Side-chain recognition between a minibinder and a HicB-like antitoxin

The target was a HicB-like antitoxin domain protein from Candidatus Kuenenbacteria, represented by this sequence: MPYNFTKQIRVIIEKDEDGIYIASVPSLSGCHTQAKTYEKVVERIQQAAGLYLEVMRDKDQLKHLLAKREPSFLAVEDLAIRI

The binder, 93 residues long, started as: MGLFRKRFNKKLEELKGSDFETFRLIAEGEDEKLTLDLIEAEGKVRAAVFRDKDGDFLFFFEDSDDLNADETISIFKKFAKKNGATVVKIEVN

A model of the two together, with the target as the first chain:
């Protein structure tokens, strides 16, 4: 590429029962990281995702990977359930 | 211990009695040591853990549809280079 492009990638960040932040990238199968703070887990998942994409680019798989459709994210809702 | 150690060990237990391979790569630099531990079965990476010199788990790749072992090792080599480290040892079992 003659220019650097910023690629937008959806990340899911969760906090486990021990207070550890866990991040994953749905479009990059298998890619995970963790950290004790939200800020650090964002930094680490950006590093992991960036390296993942660099390797896919070097193997000419980047167009194929990016052509995969991510599920649209529409909502997160809390619902009341009668029990 | 963290979620990644538990998941890595669970993967090893799940594969007990089947054909799988493990790889360990160690990269070293002036003030840096990085480790990759990787489990491969049937041409797929079942688990891979990147650790820093203090043993902290940095990255975890699990059951990827898109990464094989060579690609995961390439990710590790790029990570090591960005941290001033070079792979000095590879173990395969």

The site combined a strand and a helical face. Binder strand 4 ran alongside target G30 to T33, joined by backbone hydrogen bonds. Binder helix 2 covered target L51, Y52 and V55, a largely nonpolar patch bordered by the charged E54, D58 and K59. All structures and binding outcomes described here were computed rather than measured. Each step mutated the incumbent, the best design so far.

The first step put three mutations into the binder, F to A at position 60, D to E at position 65 and I to V at position 75, and predicted affinity rose. A60 kept its backbone hydrogen bond with target H32 but gave up the ring's packing there. E65 added packing against target S29, while the shorter V75 no longer reached target Y52, which binder D66 now engaged. No single mutation could be credited, and all three were carried forward.

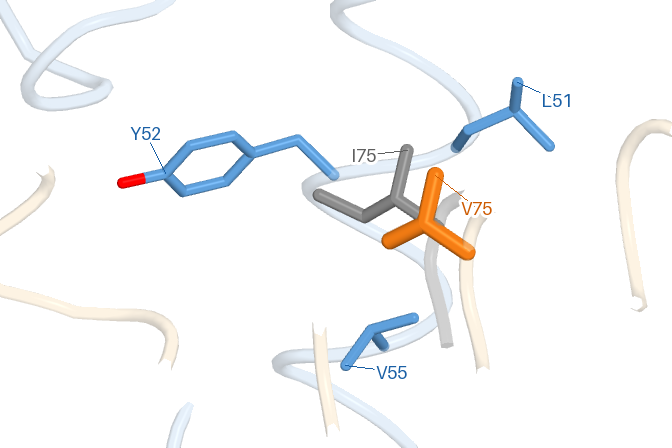
I to V at position 75 beside target L51, Y52 and V55, with the old side chain gray, the new one orange and target residues blue. Throughout, dashed lines are the polar contacts of just the one model drawn; some don't hold up in repeat predictions, and the text doesn't count them.

Modelling F to G at position 59, F to I at position 61 and E to Q at position 71 suggested far poorer binding. F59 had rested against target T33, Q47, A48 and L51, F61 against target C31 and Y52, and E71 had formed a salt bridge with target K59. With two rings and a charge removed together, the variant could not be placed reliably on the target, and it was set aside.

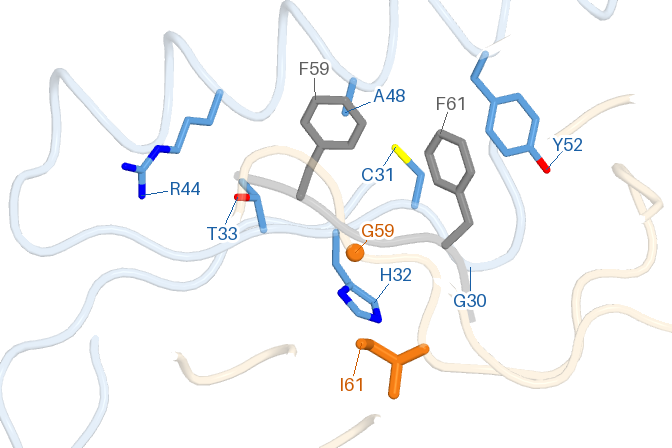
F to G at position 59 and F to I at position 61, overlaid on the incumbent's pose near target C31, T33, A48 and Y52.

The next mutation was D to R at position 66, and the predicted outcome was a steep decline in binding. Arginine still lay against target Y52 and M56, but it lost the aspartate's hydrogen bond to Y52 and brought a positive charge close to target K68. Repulsion was a plausible cause, and D66 stayed.

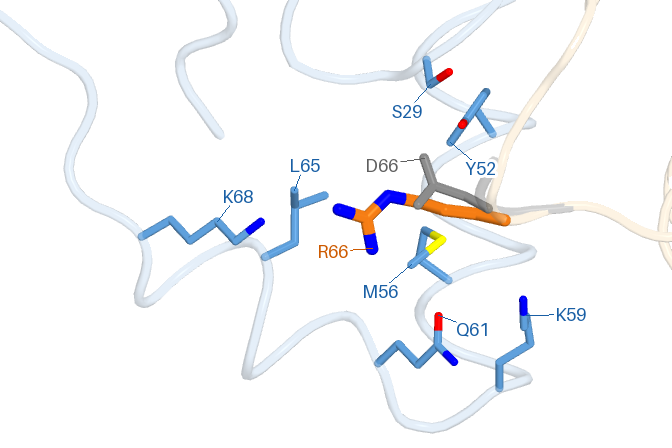
D to R at position 66 among target Y52, M56, K59 and K68.

With F to V at position 61, computed affinity sank far below the incumbent's. No dependable pose emerged for the variant. Valine is hydrophobic but short and branched, and presumably could not fill the ring's place between target C31 and Y52. The similarly branched isoleucine may have had the same difficulty earlier.

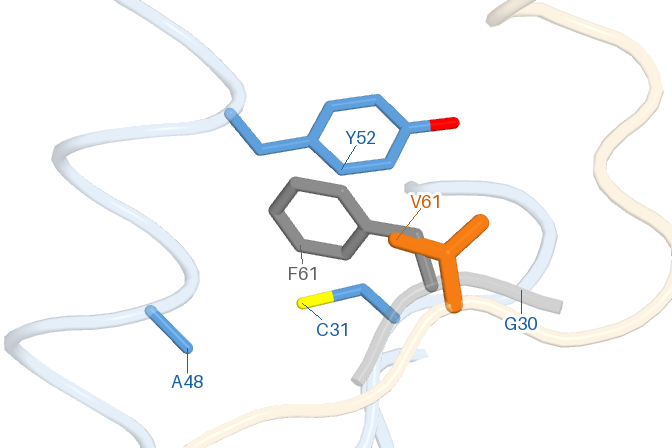
F to V at position 61 beside target G30, C31, A48 and Y52.

When R to W at position 7, E to D at position 65 and E to R at position 71 entered the binder, predicted affinity fell. R7 had only grazed target H32, and neither W7 nor D65 made lasting contact, so the hold of position 65 on target S29 was gone. R71 still touched target V55 but could not pair with the positive target K59. That lost salt bridge may have contributed, though the step did not isolate it.

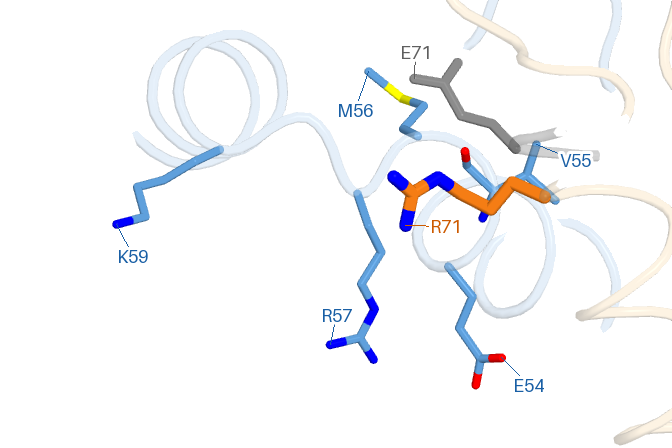
E to R at position 71 near target V55 and K59.

Evaluating K to R at position 78 suggested essentially unchanged binding in the model. Arginine preserved the salt bridge to target D58 and added one to E54, but also approached the like charge of target R57. Attraction and repulsion may have cancelled, and the lysine remained.

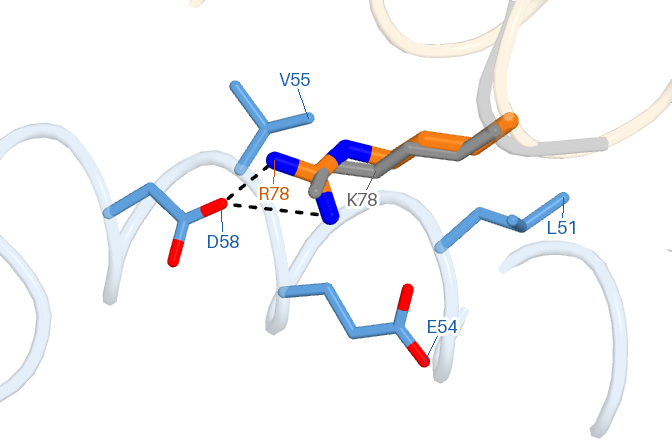
K to R at position 78 with target L51, E54, V55 and D58.

Another step changed F to H at position 57, and the predicted result was weaker binding. In this binder loop, phenylalanine had covered target T33 and Q34 while its backbone hydrogen-bonded to target R44. Histidine retained only the Q34 contact, and binder F59 lost touch with target Q47, suggesting a loosening at this end of the strand.

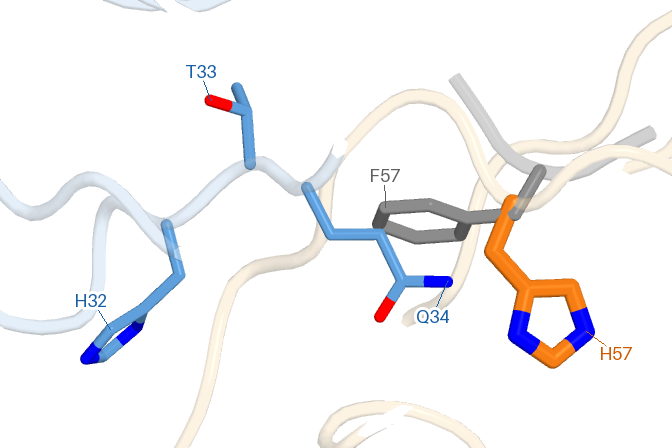
F to H at position 57 beside target H32, T33 and Q34.

The expected affinity of the variant with S to N at position 64 stayed about level with the incumbent's. Asparagine kept the hydrogen bond to target Y52 and packed against it, but surrendered serine's bond to the target S29 backbone. The exchange appeared even and was not adopted.

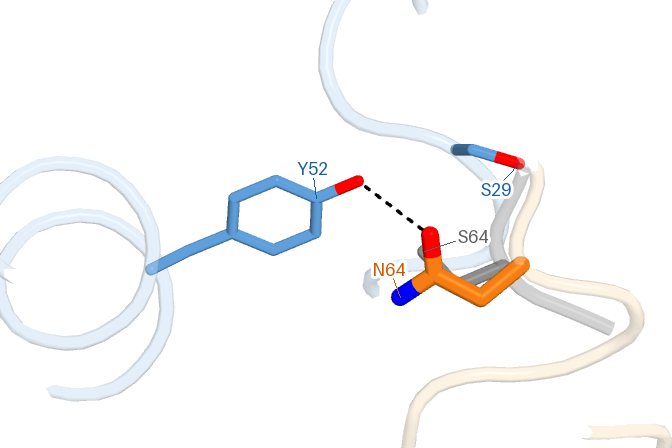
S to N at position 64 with target S29 and Y52.

When L to M at position 58 was introduced, predicted affinity held. Both residues bonded to target T33 through the backbone, an interaction likely to tolerate a swap between similar nonpolar side chains. Leucine was retained.

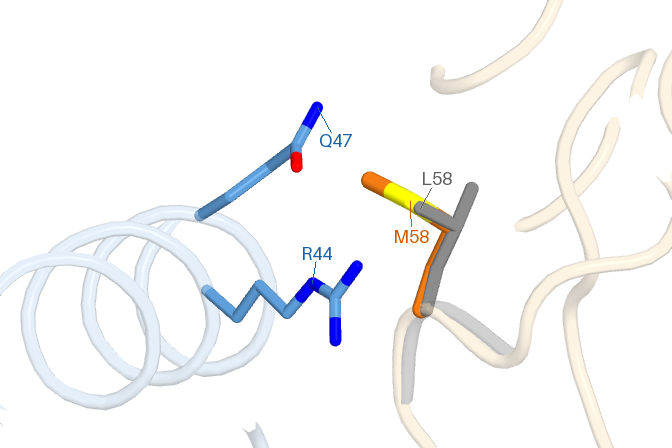
L to M at position 58 near target R44 and Q47.

Calculations on L to F at position 67 pointed to poorer binding. The ring met target Y52 and V55 just as leucine had, but binder E65 lost its backbone bond to target S29, and binder E71 and K78 drew away from target V55. The bulkier loop residue may have displaced its neighbours without finding new partners.

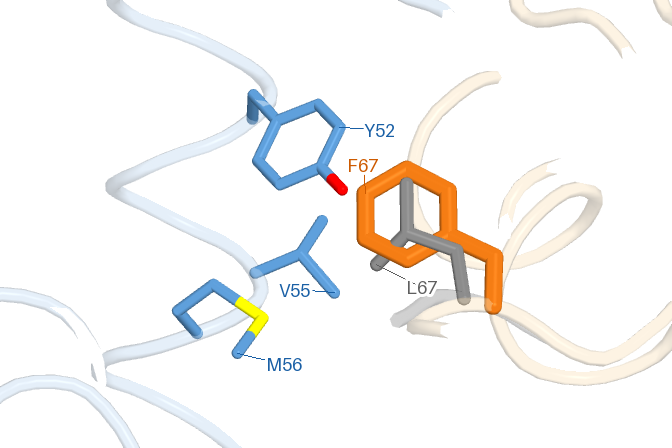
L to F at position 67 beside target Y52, V55 and M56.

The binder then received V to M at position 75, with no appreciable change in predicted binding. Methionine reached target Y52 as well as L51 and V55, but contacts elsewhere lapsed, including those of binder L67 with target V55 and binder F79 with target Q47. These losses perhaps offset the longer reach, and the incumbent stood.

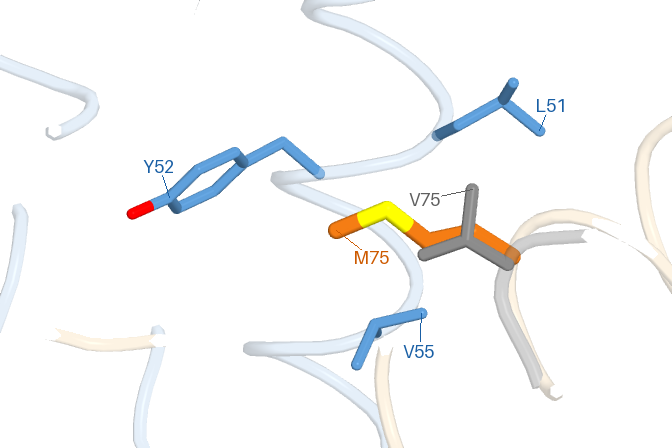
V to M at position 75 against target L51, Y52 and V55.

For the variant combining F to D at position 4, L to F at position 58 and D to S at position 66, predicted affinity dropped far below the incumbent's. F4, on binder helix 1, had lain across target H32, T33 and Q34. L58 had bonded to target T33 through its backbone, and D66 had contacted target Y52, M56 and K59. Losing the ring or the loop's negative charge could have mattered, but the pose was too uncertain to tell.

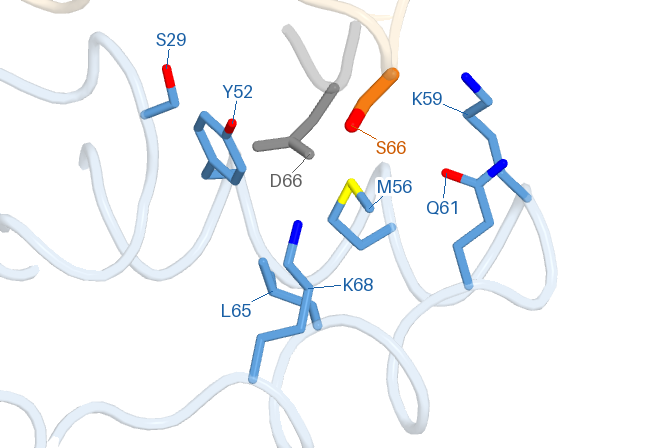
D to S at position 66 among target Y52, M56, K59 and K68.

Putting in R to K at position 7, D to K at position 66 and V to I at position 75 lowered predicted affinity. K7 had no persistent target partner, and I75 gained contact with target Y52. K66 lost the aspartate's hydrogen bonds and merely brushed target Y52, M56, H64 and L65. Given the earlier arginine result, the charge reversal at position 66 was the likeliest liability.

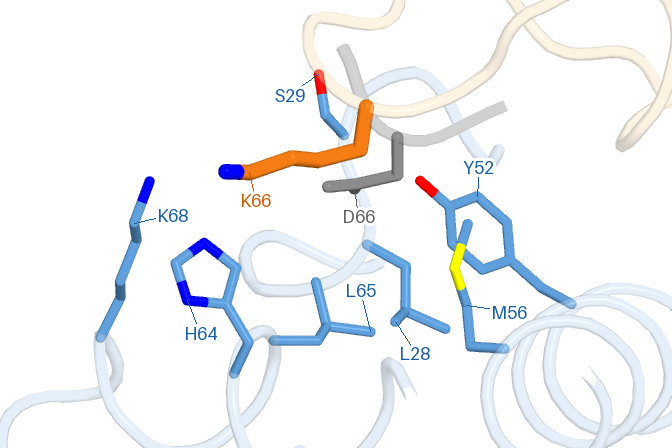
D to K at position 66 near target Y52, M56, H64, L65 and K68.

Modelling F to L at position 79 suggested better binding. Leucine sat against target Q47 and L51, as the ring had, while binder L67 lost contact with target V55. The contacts did not explain the gain, although a smaller side chain might have fitted more easily between the helices. This variant became the incumbent.

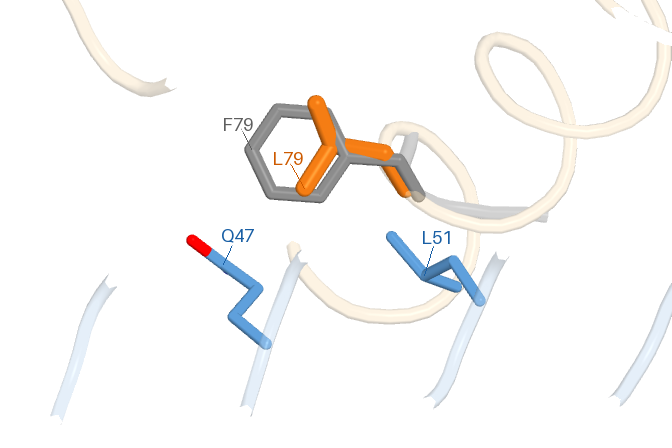
F to L at position 79 beside target Q47 and L51.

The following mutation was F to E at position 57, and predicted binding was about the same. Glutamate traded the ring's packing on target T33 and Q34 for a hydrogen bond to Q34, and binder D56 gained a salt bridge with target R44. Unlike histidine, glutamate preserved the backbone bond to R44, which may explain why it was tolerated. F57 was kept.

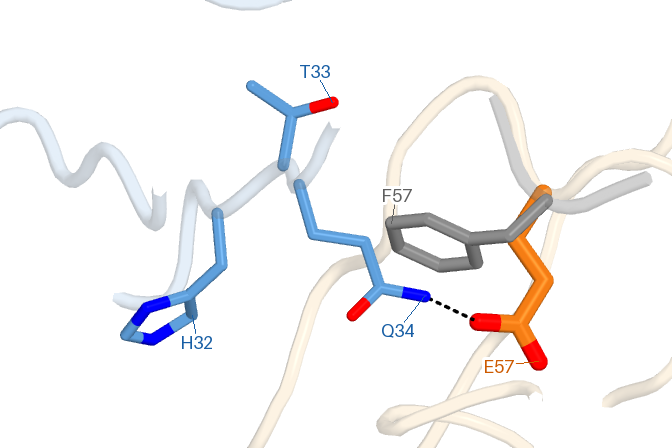
F to E at position 57 beside target H32, T33 and Q34.

With E to D at position 71, expected affinity rose above the incumbent's. Aspartate maintained the packing on target V55 and K59 and the salt bridge to K59, possibly at a lower cost in side-chain freedom. Binder S74 gained contact with target V55, while binder D66 let go of target Y52 and M56, so those loop contacts were apparently dispensable. D71 was carried forward.

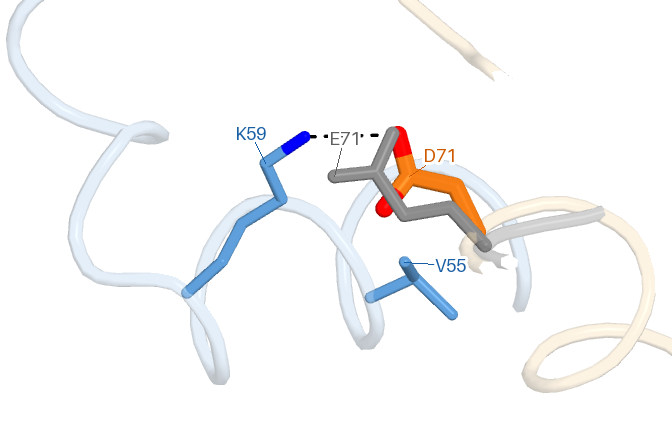
E to D at position 71 with target V55 and K59.

When V to I at position 75 was made alone, predicted affinity rose. The extra methyl group restored the starting design's reach to target Y52 alongside L51 and V55. Binder F61 also gained contact with target G30, though binder D71 left target V55. Isoleucine probably filled the patch better than the smaller valine or the more flexible methionine, a preference that accompanying mutations may have masked earlier. It was adopted.

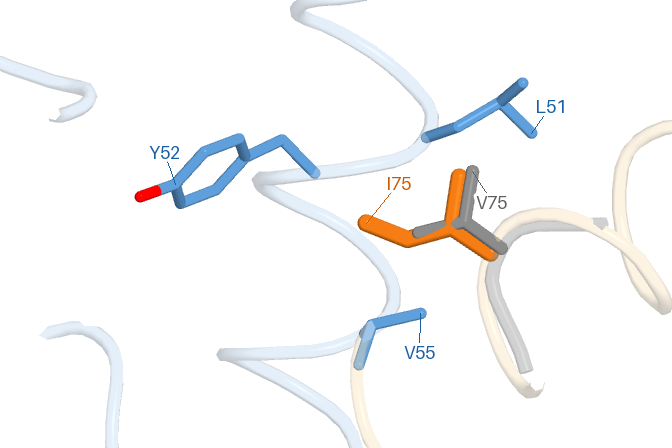
V to I at position 75 against target L51, Y52 and V55.

The best design overall carried A60, E65, D71 and L79 in place of the starting residues and was predicted to bind far better than the start, with a confidently modelled interface. Its sequence was: MGLFRKRFNKKLEELKGSDFETFRLIAEGEDEKLTLDLIEAEGKVRAAVFRDKDGDFLFAFEDSEDLNADDTISIFKKLAKKNGATVVKIEVN

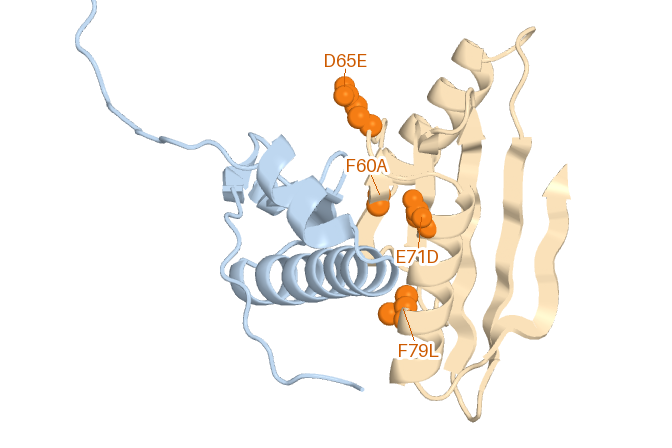
The whole final complex, with the target pale blue, the binder pale orange and side chains that differ from the start as orange spheres.

For this target, the predictions favored a binder strand paired with target G30 to T33 and flanked by nonpolar packing. Binder positions 58 and 60 bonded through the backbone and accommodated leucine or methionine, and alanine, respectively. Phenylalanine at position 61 had the clearest support, while the rings at positions 4 and 59 looked important but were removed only in combination. Against the target helix, medium-sized aliphatic side chains did best: leucine at binder positions 67 and 79, and isoleucine at 75.

Around that core, the predictions favored complementary charge. In the final model, binder E65 and D66 paired with target R69, D71 with target K59, and K78 and K82 with the acidic edge formed by target E54 and D58. Binder position 64 accepted serine or asparagine, 78 lysine or arginine, and 57 phenylalanine or glutamate. The choices to avoid were a positive charge at position 66 and probably 71, a small branched residue at 61, histidine at 57, and the bulk of phenylalanine at 67 or 79.